# Minibinder designs against a Legionella macrophage killing protein

The target is the Legionella macrophage killing protein with similarity to conjugation protein, possibly a single domain of it.

Target sequence: MNRRLTLSLSFILSLFISINTHAADDDNKVIQWTQNTLVTTLSVSYQENPDYYQFIQSCYTYNARTALHDFLGGKMDIIKSRQLTLHPQLKGPAKILESGVINNSNFFDGVQWWRITQVIWIPELNRTVEFAVTVLETTQKTYLIQALDMKLY

Starting minibinder: DRVVFAVTAFESPDGRKVLVLSFAYSEGDHYRAGPYDSLSPEDRERAERAARARNDGSPLRVVVELLDGREVEIVAPDPDEALRLAREVLERA

Structure prediction before any mutation:
Amino acid sequence: MNRRLTLSLSFILSLFISINTHAADDDNKVIQWTQNTLVTTLSVSYQENPDYYQFIQSCYTYNARTALHDFLGGKMDIIKSRQLTLHPQLKGPAKILESGVINNSNFFDGVQWWRITQVIWIPELNRTVEFAVTVLETTQKTYLIQALDMKLY
Amino acid sequence: DRVVFAVTAFESPDGRKVLVLSFAYSEGDHYRAGPYDSLSPEDRERAERAARARNDGSPLRVVVELLDGREVEIVAPDPDEALRLAREVLERA
Repeated sequence: MNRRLTLSLSFILSLFISINTHAADDDNKVIQWTQNTLVTTLSVSYQENPDYYQFIQSCYTYNARTALHDFLGGKMDIIKSRQLTLHPQLKGPAKILESGVINNSNFFDGVQWWRITQVIWIPELNRTVEFAVTVLETTQKTYLIQALDMKLY
Repeated sequence: DRVVFAVTAFESPDGRKVLVLSFAYSEGDHYRAGPYDSLSPEDRERAERAARARNDGSPLRVVVELLDGREVEIVAPDPDEALRLAREVLERA
């Protein structure tokens, strides 16, 4: 009795752990990509980086880049005049609020997405940014930020 | 305040070309962007009014971003027609 119950609980727990580990691996990949992307996005310097715009174009859709441009607007004047190099820092963990697969929409069908939040502190500007982003999986495990919500404190 | 409409072409994981009508909108210290269909009807109407105000009341100006990164501006009377015209632009490319 006890031995059969122990084996059954171990089997059920093993299945649960396997399912959670598989989902966690996918979630960890998109979280890590998102964190790296957001930090790189905010790692702006008075010294020009010729690869920056190509990076932004590869990671964000046009509308998301437009919102980023508006966010960075007046801050570029301060960054250049004070000769700053920003070192944005993650503040707290990233969180997946929800995820799913888009189905029969006007936009696209079958595309995996995640809604992710992250807080980032920019010490050189003494500003905190709350991000909420929607990340899509594109071909061959690449990602793209299609939706962006930024609030500045 | 700034409002922009755009149609972006994506390649989905299975290789299909997908068009997304999208917005960008900023107000104060809050910056938003996302798919047009994610907006409530009231927010859609506000965004369209703001966009038309920037265009002197004219039809909407929408940027179509192609898969190769080219940007094509189109003019449409409303968002639904913008998506239809963007499909024509993609088919010619």

All structures and changes in binding described here are computed predictions, not laboratory measurements.

Design 1. T8N changes a residue in the binder's first strand that rests against target T61. The variant's predicted binding outperforms that of the starting design. N8 keeps the T61 contact and adds hydrogen bonds to target N63 and Q146, probably because its amide reaches partners that the shorter threonine cannot. This becomes the working design.

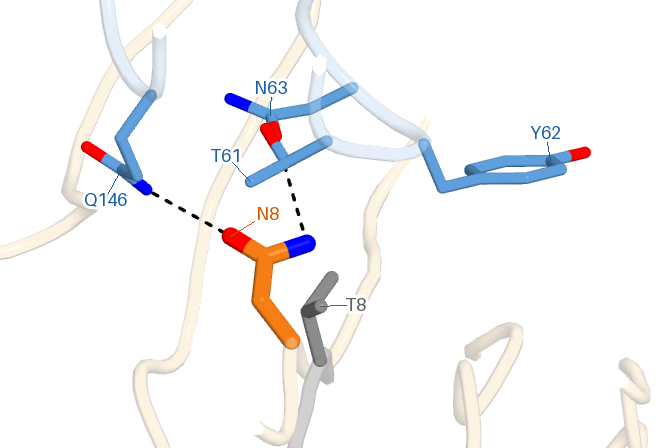
T8N beside target T61, Y62, N63 and Q146, with the old side chain gray, the new one orange and the target's residues blue. Throughout, dashed lines are the polar contacts of just the one model drawn; the description keeps to bonds found in a majority of the models.

Design 2. N8V replaces that asparagine, and Y31W enlarges a third-strand residue that lies against target D70, F71 and M150. Together they greatly undermine the predicted interaction. W31 keeps its contacts and adds target L152, but V8 cannot make side-chain hydrogen bonds, and binder S26 loses its bond to target D70. Either change could be responsible, and neither is kept.

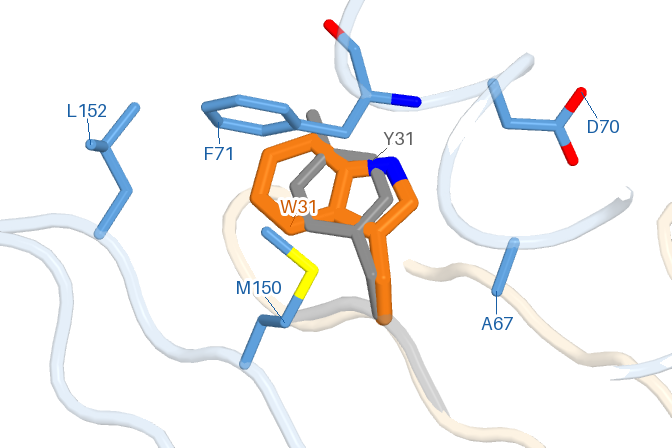
Y31W with target A67, D70, F71, M150 and L152.

Design 3. G34S adds a side chain in the third strand, where glycine just grazes target N63, Q146 and A147. The computed verdict is a large loss. S34 only brushes A147, and binder N8 loses both hydrogen bonds. There may be too little room here for even a serine.

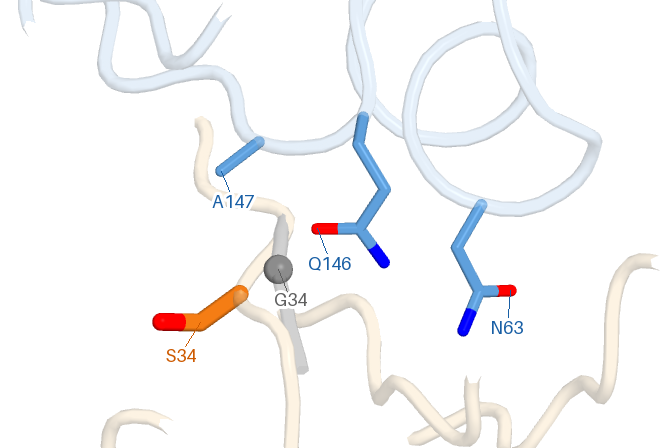
G34S with target N63, Q146 and A147.

Design 4. F10T changes a first-strand ring nestled against target F108, L136 and L144. With it, the binder is predicted to hold the target less firmly. T10 retains only F108, and binder N8 loses its contacts. Threonine is probably too small to cover this hydrophobic patch.

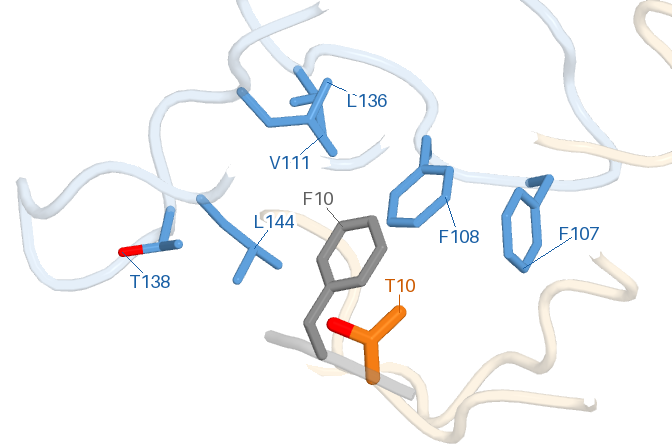
F10T with target F108, L136, L144 and their neighbors.

Design 5. D29E lengthens a loop residue that forms a salt bridge with target R127 and a backbone hydrogen bond with L152. P35F replaces a third-strand proline touching target Q146. The variant is expected to be much less able to bind. E29 adds a salt bridge to target K75 and F35 reaches I102 and F107, but binder N8's hydrogen bonds disappear. The new contacts may come at the cost of the central fit, though the two changes cannot be judged separately.

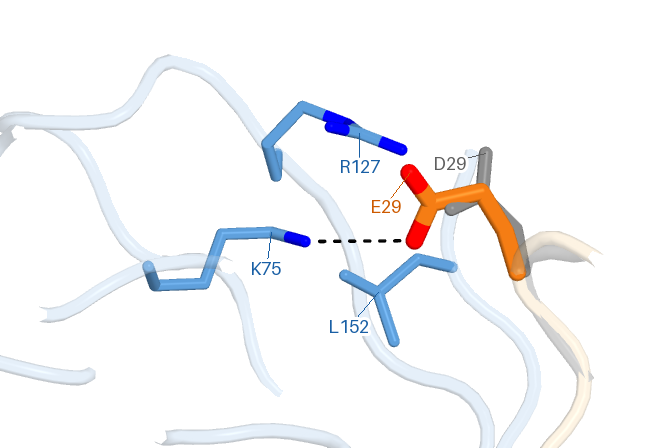
D29E with target K75, R127 and L152.

Design 6. A33S alters a third-strand residue that touches target N63 and pairs with the backbone of L148. The variant's predicted binding falls short of the working design's. S33 gains a hydrogen bond to that backbone, while binder F23 and S26 lose theirs to target N63 and D70. The hydroxyl may disturb a close fit.

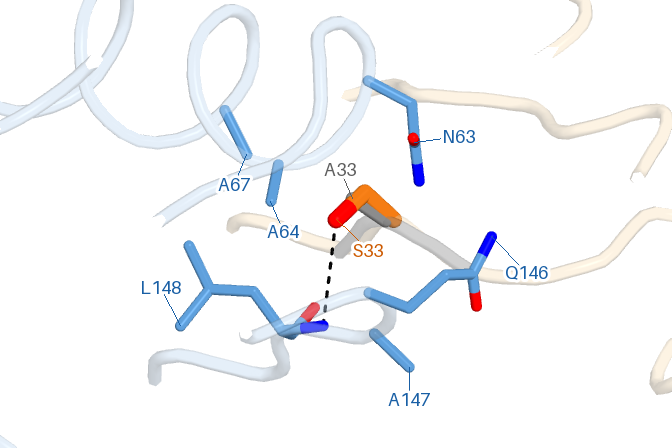
A33S with target N63, A64, L148 and nearby residues.

Design 7. E65K reverses a charge in the fourth strand, where glutamate touches target T61 and Y62, hydrogen-bonds to the Y62 backbone and forms a salt bridge with target R65. L83K changes a second-helix residue at the edge of target F107. With both, the modelled interaction is severely weakened. K83 settles against F107, but K65 loses the glutamate's contacts and sits near the positive R65, and binder N8 lets go. Repulsion is a likely contributor, although L83K may share the blame.

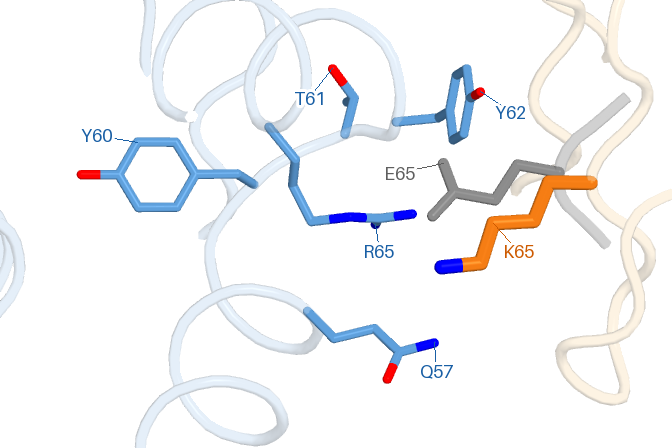
E65K with target T61, Y62, R65 and nearby residues.

Design 8. S26R replaces a second-strand serine that hydrogen-bonds to target D70. The prediction is a large loss. Despite its opposite charge, R26 hardly meets D70, and binder N8's hydrogen bonds are gone. Arginine seems too long for a partner this close.

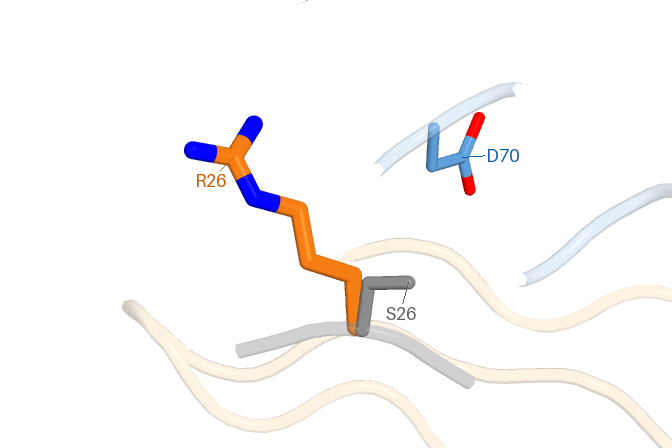
S26R with target D70.

Design 9. H30W changes a third-strand histidine that hydrogen-bonds to target D149 and lies along K151. With it, the binder's modelled grip is far weaker. W30 keeps only K151, and binder N8 again loses its hydrogen bonds. The bulkier ring apparently cannot reproduce histidine's fit against D149.

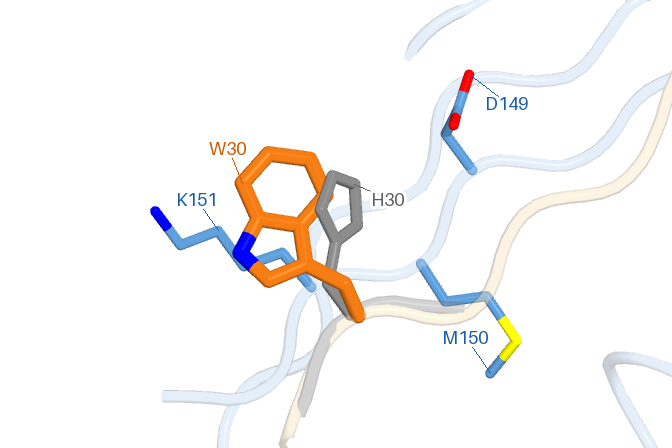
H30W with target D149, M150 and K151.

Design 10. E11P replaces a first-strand residue in only glancing contact with target T138 and T139. The variant is expected to be less able to bind. P11 still skims T139, but binder N8 loses its contacts. Proline lacks a backbone NH and may distort the strand that carries N8.

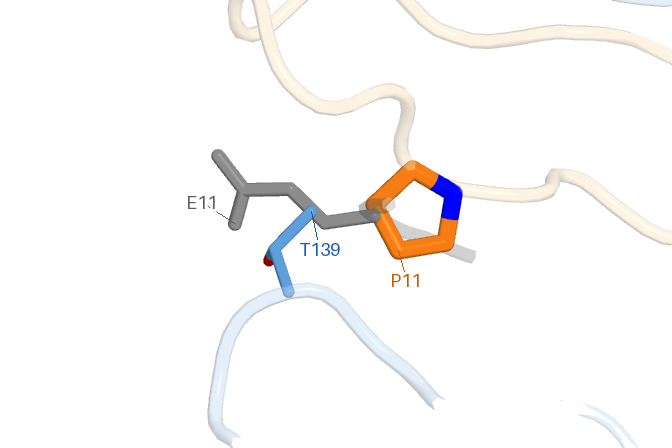
E11P with target T139.

Design 11. E71R reverses the charge of a fifth-strand residue that leans on target Y62 and forms a salt bridge with R65. Predicted binding falls far below that of the working design. R71 keeps Y62 and gains a hydrogen bond to target Y53, but now faces a like charge in R65, and binder N8's hydrogen bonds are lost. This single change suggests that R65 needs acidic partners.

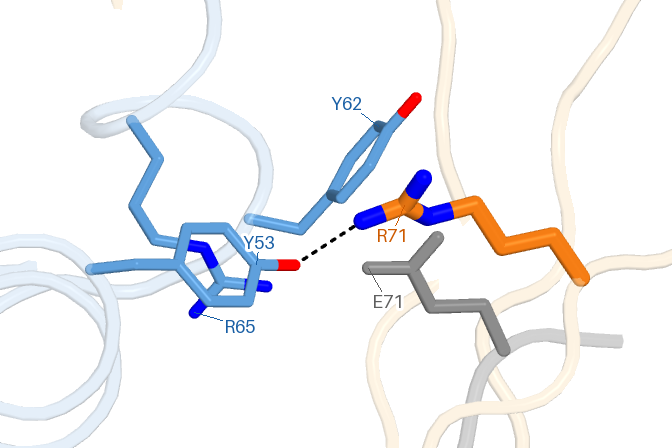
E71R with target Y53, Y62 and R65.

Design 12. F10Y adds a hydroxyl to the ring on the target's hydrophobic patch, and F23L changes a second-strand residue whose backbone hydrogen-bonds to target N63. The pair undermines the predicted interaction. Y10 keeps the patch and adds target T61, while L23 loses its bond. Binder V4 and S22 gain bonds to N63 as N8 and S26 lose theirs. This rearrangement may be less favorable, but it cannot be assigned to either change.

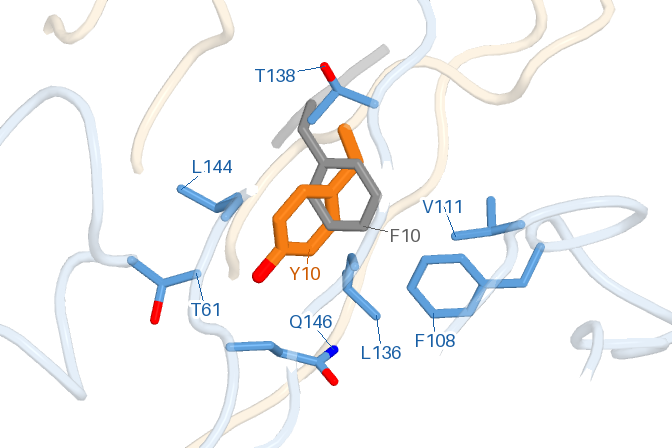
F10Y with target T61, F108, L136, L144 and their neighbors.

Design 13. P13R changes a loop proline that lightly brushes target T138 and T139, and E91A changes a second-helix residue with no steady target contact. The computed verdict is a gain. R13 forms a salt bridge with target E137 and a backbone hydrogen bond with G110, against which binder S12 now rests. A91 stays clear of the target. The contacts point to P13R, which supplies both a charge and a backbone NH, though it is not tested alone. Both changes enter the working design.

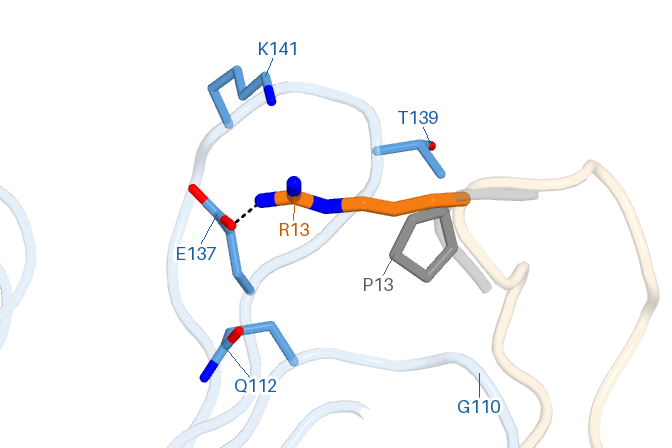
P13R with target G110, E137 and nearby residues, the old binder laid onto the new pose.

Design 14. E11N shortens and neutralizes a first-strand residue that now lies against target T139. With it, the binder is predicted to hold on less firmly. N11 only skims T138 and T139, while binder S22 gains a hydrogen bond to target Q146. Since proline also does worse here, glutamate's length or charge may matter, but the contacts offer little explanation.

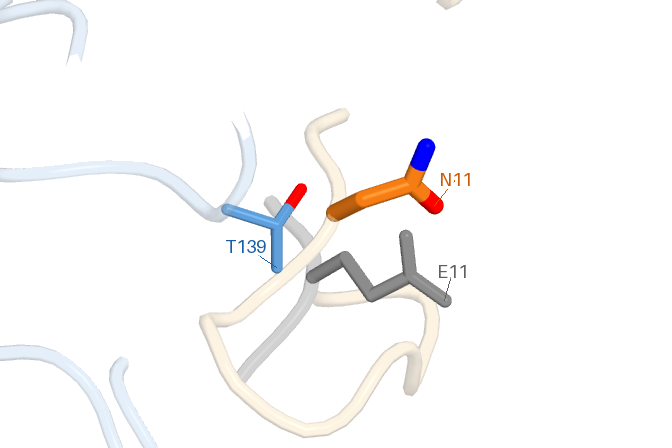
E11N with target T139.

Design 15. S12Q enlarges the first-strand serine against target G110, and R16F replaces a second-strand arginine that forms a salt bridge with target D109. The variant is expected to be far less able to bind. Q12 leaves G110, F16 finds no steady partner, and binder N8's hydrogen bonds go. Added contacts with target F107 and F108 do not appear to compensate. Either change, or both, may loosen the hold on this target loop.

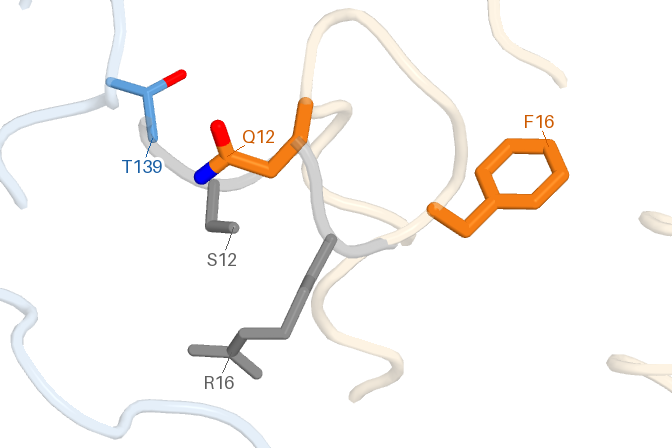
S12Q and R16F with target T139, the old binder laid onto the new pose.

Design 16. P35D puts a charge where proline now meets target F107, F108 and Q146. E65Q neutralizes the glutamate paired with target R65. Predicted binding drops far below the working design's. D35 makes only faint contact, and Q65 keeps just the bond to the target's Y62 backbone. Binder N8 and R13 also lose hydrogen bonds. A charge beside aromatic rings and a missing salt bridge are both plausible causes.

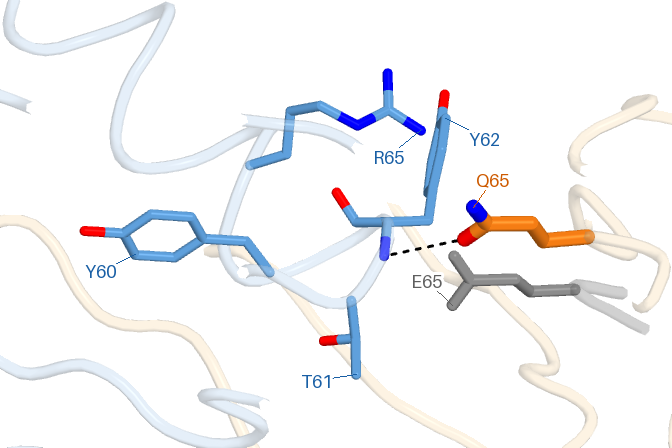
E65Q with target Y60, T61, Y62 and R65.

Design 17. S38Y enlarges a loop residue touching target F107. The change greatly undermines the modelled interaction. Y38 still touches F107, but binder S12 and R13 lose their contacts with target G110. The ring may shift the target loop that carries both F107 and G110.

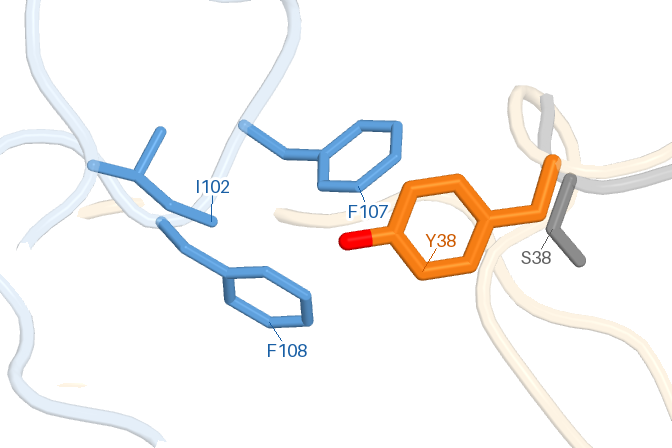
S38Y with target I102, F107 and F108.

Design 18. E65Y puts an aromatic ring in place of the glutamate that engages target T61, Y62 and R65. The predicted result is a large loss. Y65 only lies against Y62, with no salt bridge or hydrogen bond, and binder N8's bonds vanish too. Lysine, glutamine and tyrosine all remove the negative charge here, which is the likely common cause, though only tyrosine is tested alone.

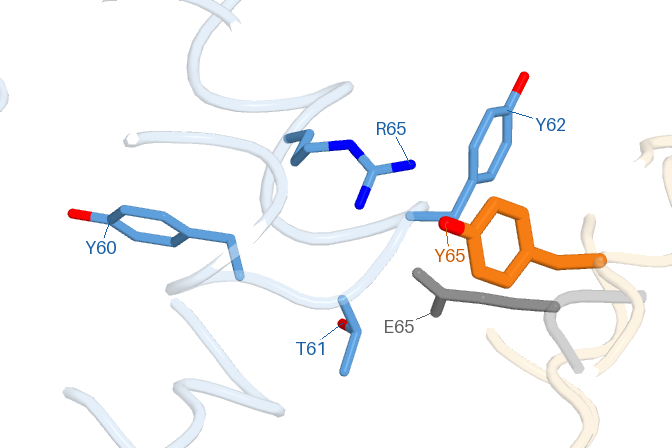
E65Y with target Y60, T61, Y62 and R65.

The best design overall is design 13, which carries T8N, P13R and E91A. It has a confidently modelled interface and is predicted to bind far better than the starting design.

Final sequence: DRVVFAVNAFESRDGRKVLVLSFAYSEGDHYRAGPYDSLSPEDRERAERAARARNDGSPLRVVVELLDGREVEIVAPDPDEALRLAREVLARA

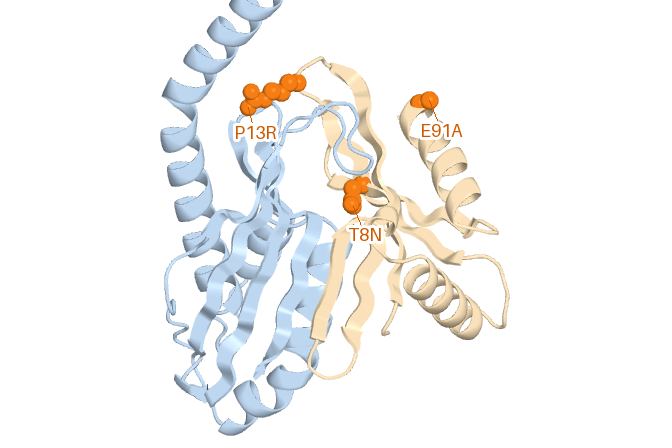
The final complex, with the target pale blue, the binder pale orange and the side chains that differ from the start as orange spheres.

The predictions favor a binder whose third strand and preceding loop pair with the target's backbone, through D29, Y31 and A33 opposite target L152, M150 and L148. Along this stretch they favor histidine at 30 for target D149, alanine at 33 and glycine at 34. At binder position 8 they favor asparagine, bridging target N63 and Q146. Its hydrogen bonds disappear in most of the weaker designs, even after distant changes, so they may reflect the overall fit.

Around this center, the models prefer a large hydrophobic side chain at binder position 10 for target L136 and L144, serine at 26 for target D70, and glutamates at 65 and 71 for target R65. Binder E11 is also worth keeping. Arginines at 13 and 16 appear to suit target E137 and D109, though neither is tested alone.

The predictions argue against positive charge near target R65, proline at binder position 11, and larger side chains at 26, 30, 33, 34 or 38. An added contact seldom seems to help when it displaces the hydrogen bonds already holding the interface.